# Tuning an antibody Fv against a DUF721 domain-containing protein

The target is a DUF721 domain-containing protein from Actinomycetota, and the sequence used here may be just one domain of it. The site is mostly helical, with a short acidic loop alongside.

Target sequence: MKEIEDIGSIIDLVVARMDINTKLKTSGIFNHWEEIVGKEIAKRSRPDKLVHKILYISVSTSTWANELSLMSEKLIKNINSFAGEEIVGSLRFKADL

Starting antibody Fv: VH: QVQLQESGPGLVKPSETLSLTCTVSGFSLSNYAMHWVRQAPGKGLEWLGVIYSSGSTFYNTPFTSRLTISVDTSKNQFSLKLSSVTAADTAVYYCARQDYALFDHWGQGTLVTVSS VL: EIVLTQSPDFQSVTPKEKVTITCRASQSVGKNLHWYQQKPDQSPKLLIKHASTLQSGIPSRFSGSGSGTDFTLTINSLEAEDAATYYCQQGRTLPWTFGQGTKLEIK

Modelled complex:
């Protein structure tokens, strides 16, 4: 019984550490958005949230949402390169700034 | 006390494969992307490639056909293999840890000489 | 690929004087530009991150400035121990790249 509880405690610690790491890398992306995407894109966009490898990005206009959607592969590559981990699999754009 | 240490043969014959290992301590490879950078004698720094914690890699263009970077998180090691070496591959090889999009810690470097 | 061009390639400087090293990027890198010091037979050491943030443990005589394509590393009162080669590095776009280096010597 103690060995089972000890294994469960070890699994919980690993899961908690993985959650913290993901939060830190997400915060790093949000705090360094301009460095990742450049000044012009950063003026017109803001990362909102990361959910199940989907990064939601608020943009100023539907035109910018469309332009950035066409660049999604490059943006994802730059974001993951900055994070040092493949934490983003896809982007969703909302014209709600 | 983050530490990185390169190891491997100091001499490699032309056309053979250069193989290096970086052993890390003080952090988990599952949380950091790791890089290889080299420096030919008297020359500047040349970025070779990166391995992410997922095992995905990206190699600098001149090396895409010859370079393999791999990781073994259970051994706290990641490695470099560079095939078909020539004298142009003679350099000090560094492993480096990524923080954000920069290198916060470097190994001491290991000189690899490609010579008959 | 983003090319980083440093200037000068080499500079011989009197102690206590101000030294300025520049790095120009072929495309904008925002503030994703970092500086390293490499002394002879040593590994590079991080000096300045994100264009202008001093790394912990680095003397305050070092500073960085710039954004976009034009960046400057400044040493405000050169010490003998600052004789080294200095490199800029961009991390905005893979492949990551270094400048060609600037070697400082003490007169």
């Amino acid at each position: 019984m103690k060995e089972i509880e000890d294994i469960g405690s070890i699994i919980d610690l690993v899961v908690a550490r993985m959650d913290i790491n993901t939060k830190l890398k997400t915060s790093g992306i949000f705090n360094h958005w301009e460095e990742i995407v450049g000044k012009e894109i950063a003026k017109r966009s803001r990362p909102d949230k990361l959910v199940h490898k989907i990064l939601y990005i608020s943009v100023s206009t539907s035109t910018w949402a469309n332009e950035l959607s066409l660049m999604s592969e490059k943006l994802i590559k730059n974001i993951n390169s900055f994070a040092g981990e493949e934490i983003v699999g896809s982007l969703r754009f909302k014209a709600d700034l | 006390q983050v530490q990185l240490q390169e190891s491997g043969p100091g001499l490699v014959k032309p056309s053979e494969t250069l193989s290096l290992t970086c052993t890390v301590s003080g952090f988990s490879l599952s949380n950091y992307a790791m890089h290889w950078v080299r420096q030919a004698p008297g020359k500047g720094l040349e970025w070779l490639g990166v391995i992410y914690s997922s095992g995905s890699t990206f190699y600098n263009t001149p090396f895409t056909s010859r370079l393999t970077i791999s990781v073994d998180t259970s051994k706290n090691q990641f490695s470099l293999k560079l095939s078909s070496v020539t004298a142009a591959d003679t350099a000090v090889y560094y492993c480096a840890r990524q923080d954000y999009a920069l290198f916060d810690h470097w190994g001491q470097g290991t000189l690899v000489t490609v010579s008959s | 690929e983003i090319v980083l061009t440093q200037s000068p390639d080499f500079q011989s400087v009197t102690p206590k004087e101000k030294v300025t090293i520049t790095c120009r990027a072929s495309q904008s890198v925002g503030k994703n530009l970092h500086w390293y010091q490499q002394k002879p037979d040593q590994s590079p050491k991080l000096l300045i991150k994100h264009a202008s943030t001093l790394q912990s443990g680095i003397p305050s005589r070092f500073s960085g400035s710039g954004s976009g394509t034009d960046f400057t590393l400044t040493i405000n009162s050169l010490e003998a121990e600052d004789a080294a080669t200095y490199y800029c590095q961009q991390g905005r776009t893979l492949p990551w790249t270094f400048g060609q280096g600037t070697k400082l010597e003490i007169k």

On the target, the site takes in Asn21 and Lys25, much of the stretch from Gly28 to Gly38, the helix bearing Ser81 and Phe82, and the loop of Gly84, Glu85 and Glu86. Antibody residues are labeled heavy or light and numbered sequentially along each chain, without an antibody numbering scheme.

All structures and effects on binding are computed estimates, untested by experiment. Each round is compared with the template, meaning the best design so far.

## Heavy-chain loops near target Lys25

Round 1 tries heavy N31S in CDR-H1, which is predicted to be harmful. The asparagine rests against target Asn21 and makes a backbone hydrogen bond to target Lys25. With serine, the model finds no reliable placement for the antibody. Serine has the same backbone groups, so the shorter side chain may be at fault, though no new contacts are available to confirm it.

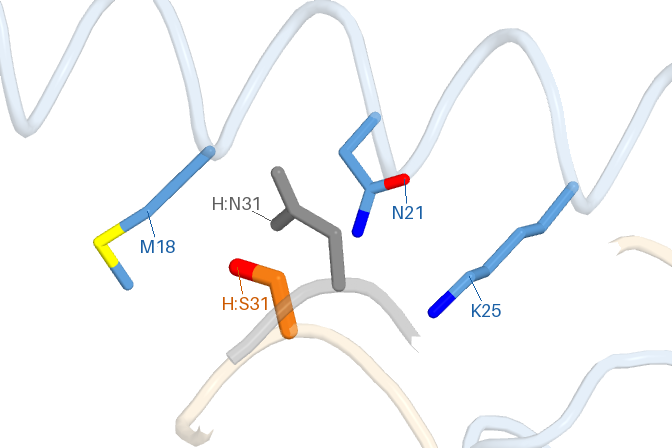
Heavy N31S, with the old side chain in gray, the new one in orange, and target Met18, Asn21 and Lys25 in blue. These views use one predicted model apiece and draw its polar contacts as dashes; the discussion ignores those that don't recur across predictions.

In round 2, heavy S53R in CDR-H2 is predicted to be harmless, with no real gain. Serine only grazes target Gly84 and Glu85, whereas arginine lies against Glu85 and forms a salt bridge with it, but also brings its positive charge near target Lys25. Elsewhere, heavy Ser54 gains a hydrogen bond to target Glu86, and light His50 loses its packing against target His32. These effects plausibly cancel, and the template stays unchanged.

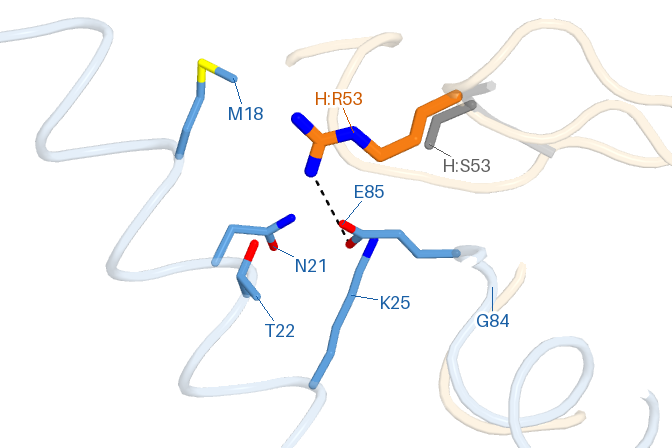
Heavy S53R with target Lys25, Gly84 and Glu85.

## CDR-L1 and target Glu35

Round 3 makes light N32Y, and by the model the variant is less likely to bind. The original asparagine sits against target Glu35, while the tyrosine version has no trustworthy pose. One reading is that an aromatic ring needs more room than this spot offers.

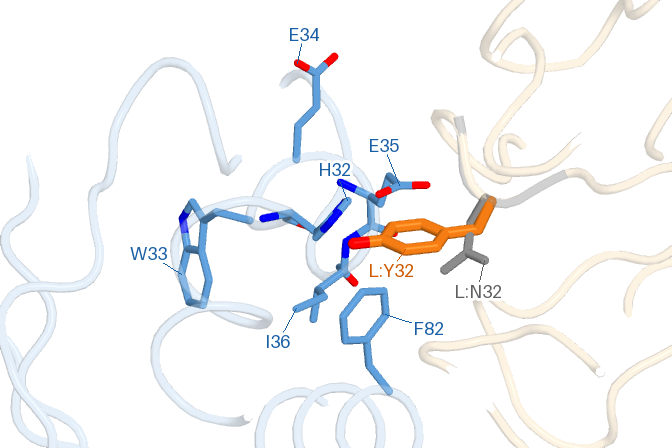
Light N32Y laid onto the template's pose, with target His32, Glu35, Ile36 and Phe82.

Round 4 makes light N32S, and by the model the variant is more likely to bind. Serine keeps the packing against target Glu35 and adds a hydrogen bond to it. A hydroxyl on a short side chain is a good partner for a carboxylate at close range, which probably explains the gain. Light N32S joins the template.

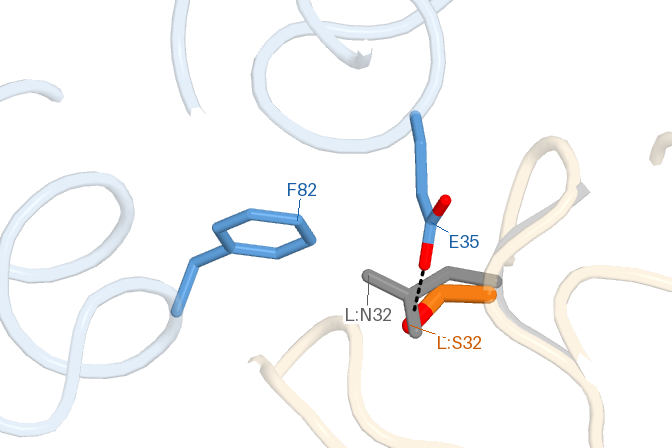
Light N32S with target Glu35 and Phe82.

## CDR-H2 and target Glu86

Round 5 combines heavy S56R/F58Y, a pair predicted to be very helpful. At heavy position 56, serine's hydrogen bond to target Glu86 becomes an arginine salt bridge. Heavy Phe58 only brushes target Lys77, but tyrosine, with its added hydroxyl, hydrogen bonds to Glu86. Heavy Tyr52 also gains packing against target Glu85 and Glu86.

Surrounding the acidic loop with positive charge and hydrogen bond donors makes chemical sense, although neither mutation is tested alone, so the credit cannot be divided. Both are carried forward.

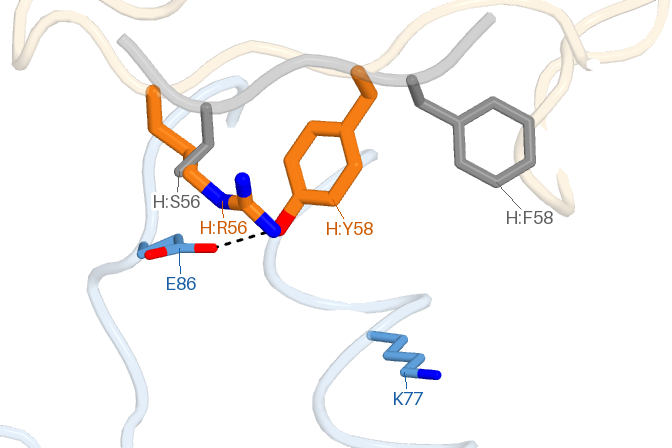
Heavy S56R/F58Y with target Lys77 and Glu86.

## The helical face around target His32, Glu35 and Phe82

With heavy A101S in CDR-H3, round 6 gives a design that the model rates much less likely to bind. Alanine lies against target Phe82. Serine keeps that contact and hydrogen bonds to target Glu35, and light Ser32 gains a backbone hydrogen bond to the same glutamate. However, heavy Gln98 loses its hydrogen bond to the backbone of Phe82.

A polar group beside that ring may disturb the local fit, but the contacts do not fully explain so large a drop. The template keeps alanine.

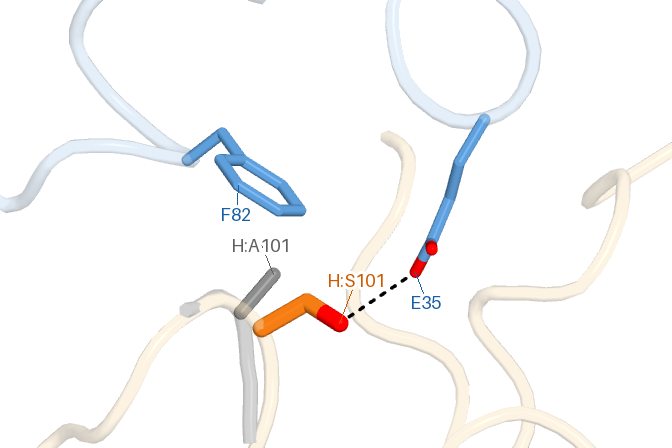
Heavy A101S with target Glu35 and Phe82.

Round 7 turns to CDR-L3 with light R92Y, predicted to be very harmful. Arginine hydrogen bonds to the backbone of target Ile36 and Val37, whereas tyrosine merely leans on those residues. They sit at the end of a helix, where free backbone carbonyls generally welcome a positively charged donor, so ring packing is probably a poor substitute.

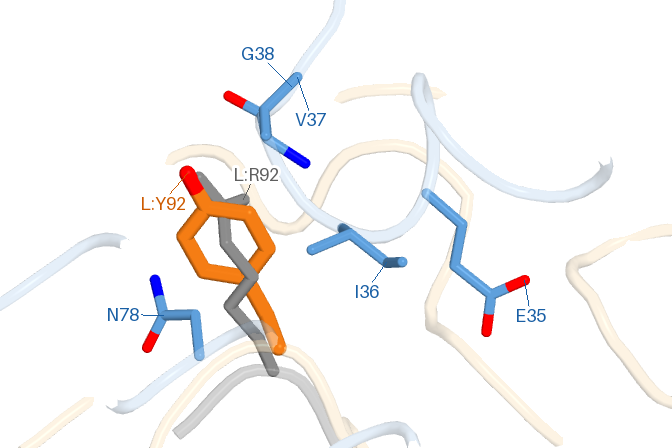
Light R92Y with target Ile36, Val37, Gly38 and Asn78.

Light H50L, in CDR-L2, leaves the round 8 variant far less likely to bind, according to the model. Histidine fits against target His32 and Glu35 and hydrogen bonds to the glutamate. Leucine hardly reaches either, and its side chain cannot hydrogen bond. The position seems to need a flat, polar group.

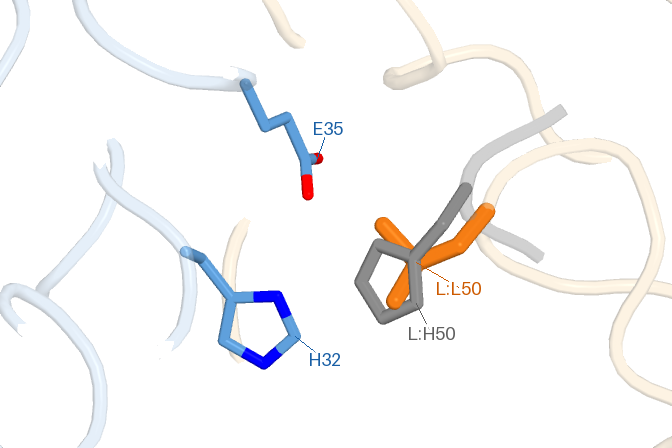
Light H50L with target His32 and Glu35.

Round 9 tests heavy A101Y, and the prediction is that it is very harmful. In place of alanine's contact with target Phe82, there is no dependable pose at all. Taken with the serine result, this suggests a space suited to something both small and nonpolar.

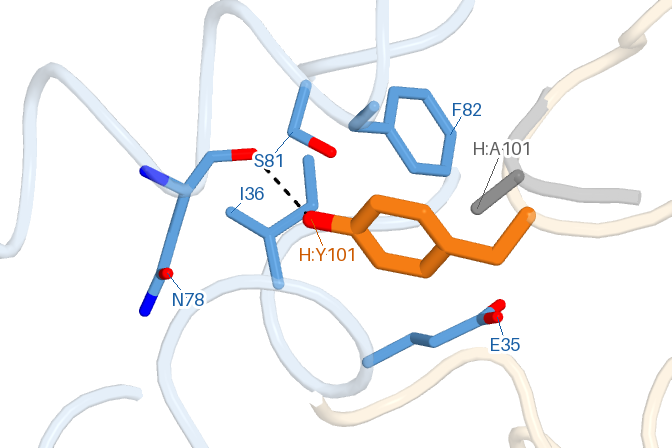
Heavy A101Y with target Glu35, Ile36, Ser81 and Phe82.

In round 10, light S32W makes binding much less likely in the model. The template's serine touches and hydrogen bonds to target Glu35, while the tryptophan variant cannot be placed with confidence. As with tyrosine here, crowding is a reasonable guess.

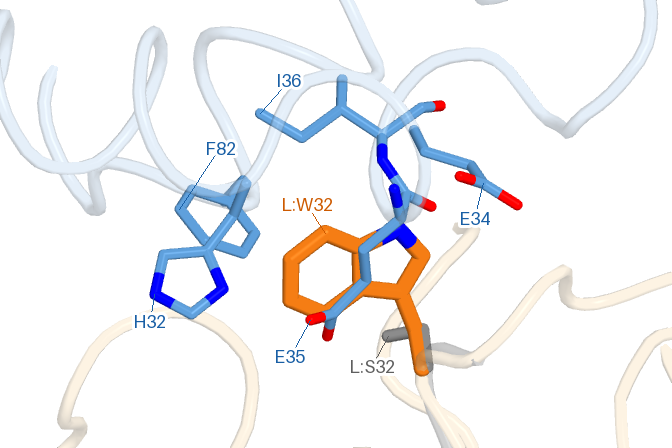
Light S32W laid onto the template's pose, with target His32, Glu34, Glu35 and Phe82.

Round 11 pairs the chains in heavy Y100Q/light H50N, which is predicted to be strongly harmful. Heavy Tyr100 lies against target His32 and Phe82, and glutamine retains the Phe82 contact but trades packing on His32 for a hydrogen bond. Light Asn50 still touches target Glu35, without histidine's hydrogen bond to it or its contact with His32.

Light Ser32 also loses its hold on Glu35, while light Leu94 picks up a contact with target Lys77. Removing both rings may loosen this whole patch, but neither mutation can be singled out.

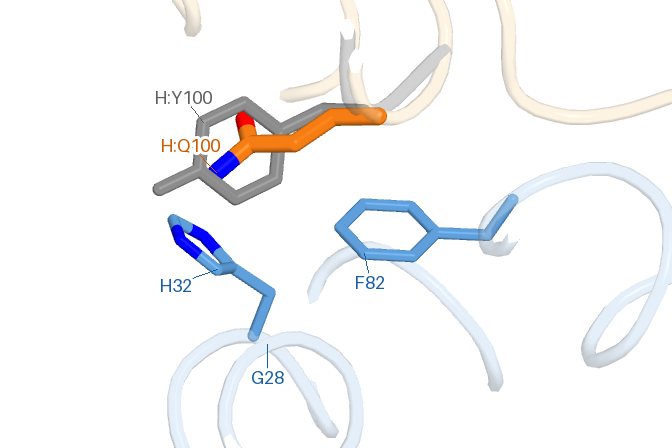
Heavy Y100Q with target Gly28, His32 and Phe82.

## The heavy-chain tyrosines and CDR-L1

Round 12 introduces heavy Y52S, a mutation predicted to be harmful. Tyrosine covers target Gly84, Glu85 and Glu86. With serine, the antibody adopts a different pose, in which heavy Ser52 hydrogen bonds to target Glu67, outside the original site. The broad ring may help keep CDR-H2 seated on the acidic loop.

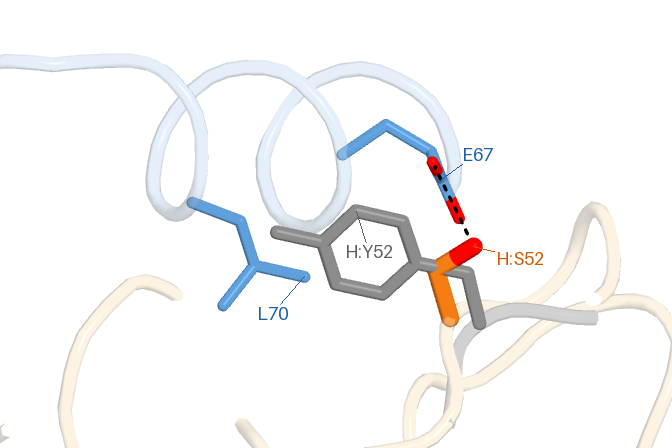
Heavy Y52S, with the template antibody laid onto the new pose, beside target Glu67 and Leu70.

For round 13, heavy Y52R/R56H, the model finds binding far less likely. The pair removes both the tyrosine covering the target's acidic loop and the arginine bridging to target Glu86, and no convincing pose emerges. Positive charge elsewhere in CDR-H2 apparently cannot replace that arrangement, though each mutation's share is unknown.

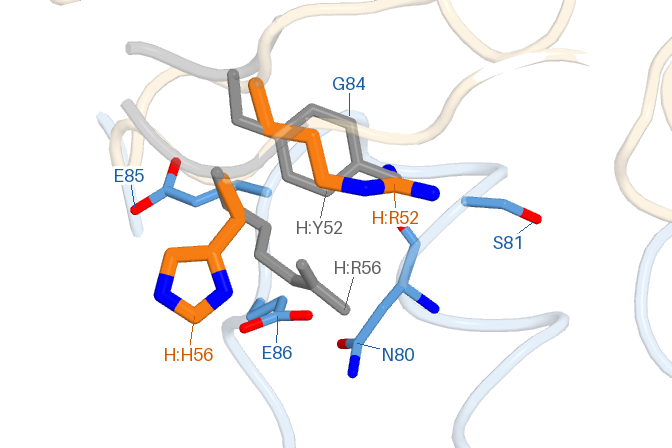
Heavy Y52R/R56H laid onto the template's pose, with target Gly84, Glu85 and Glu86.

Heavy Y100F/light S32R, in round 14, is predicted to be very harmful. In the template, heavy Tyr100 meets target His32 and Phe82, and light Ser32 bonds to target Glu35. The variant has no reliable pose to compare. Arginine's bulk would fit the pattern at light position 32, but the missing tyrosine hydroxyl could also matter.

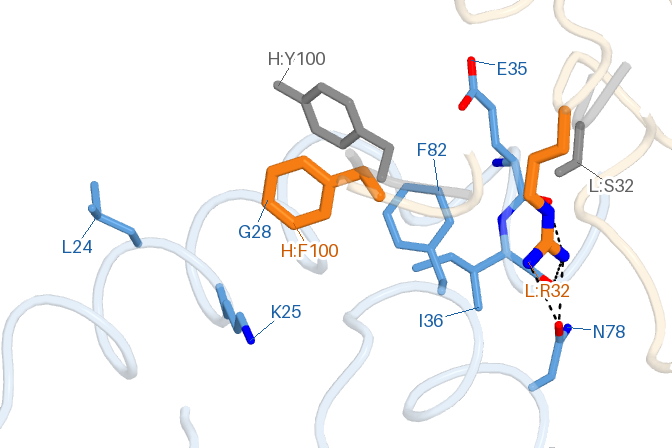
Heavy Y100F/light S32R with target Lys25, Gly28, Glu35 and Phe82.

Round 15 brings light G30S, which is predicted to be helpful. Glycine makes no consistent contact with the target. Serine hydrogen bonds to the backbone of target Glu34 and rests against target Glu35, probably extending the reach of CDR-L1 while adding little bulk. The mutation enters the template.

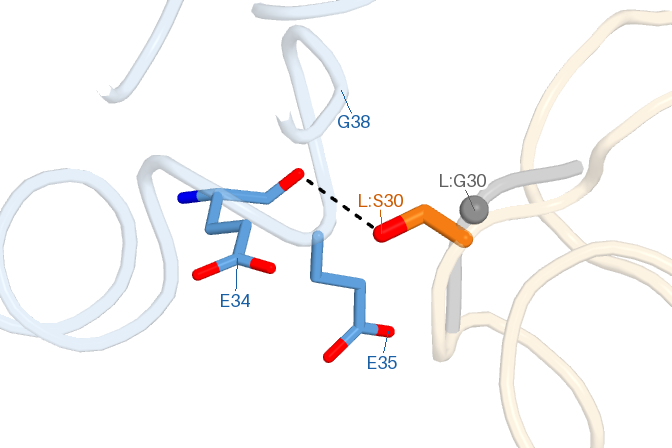
Light G30S with target Glu34, Glu35 and Gly38.

## The whole interface

The best design overall carries heavy S56R/F58Y and light G30S/N32S. By the model, it is much more likely to bind than the starting Fv, and its interface is confidently predicted.

Final sequences: VH: QVQLQESGPGLVKPSETLSLTCTVSGFSLSNYAMHWVRQAPGKGLEWLGVIYSSGRTYYNTPFTSRLTISVDTSKNQFSLKLSSVTAADTAVYYCARQDYALFDHWGQGTLVTVSS VL: EIVLTQSPDFQSVTPKEKVTITCRASQSVSKSLHWYQQKPDQSPKLLIKHASTLQSGIPSRFSGSGSGTDFTLTINSLEAEDAATYYCQQGRTLPWTFGQGTKLEIK

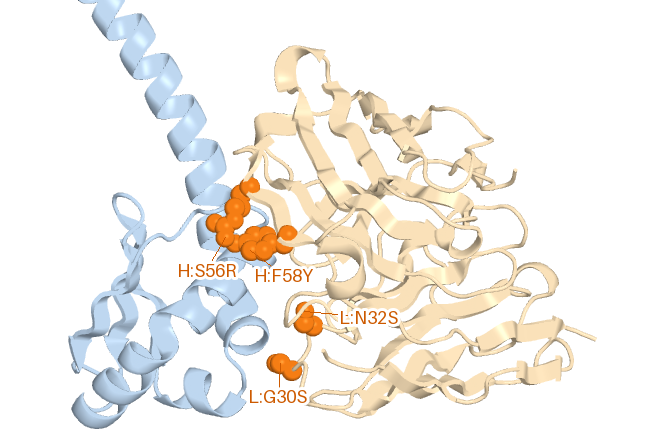
The final complex, with the target in pale blue, the antibody in pale orange, and side chains that differ from the start as orange spheres.

At the target's acidic loop, the predictions favor an aromatic cover from heavy Tyr52 and a salt bridge from heavy Arg56 to target Glu86. Heavy Tyr58 accompanies that arginine, but its hydrogen bond is not among the final contacts, so its own role is uncertain.

Around target Glu35, they favor compact hydrogen bonding side chains: serines at light positions 30 and 32, and histidine at light 50. Nearby, light Arg92 supplies a donor to the backbone of target Ile36. Target Phe82 is best served by the ring of heavy Tyr100 and the methyl group of heavy Ala101, with heavy Gln98 bonding to its backbone. Beside target Asn21, asparagine is preferred over serine at heavy 31.

The predictions argue against bulk at light 32, polar or large side chains at heavy 101, and swapping the hydrogen bond donors at light 50 and 92 for residues that offer only packing there. An added hydrogen bond or salt bridge looks most useful when the surrounding contacts stay intact.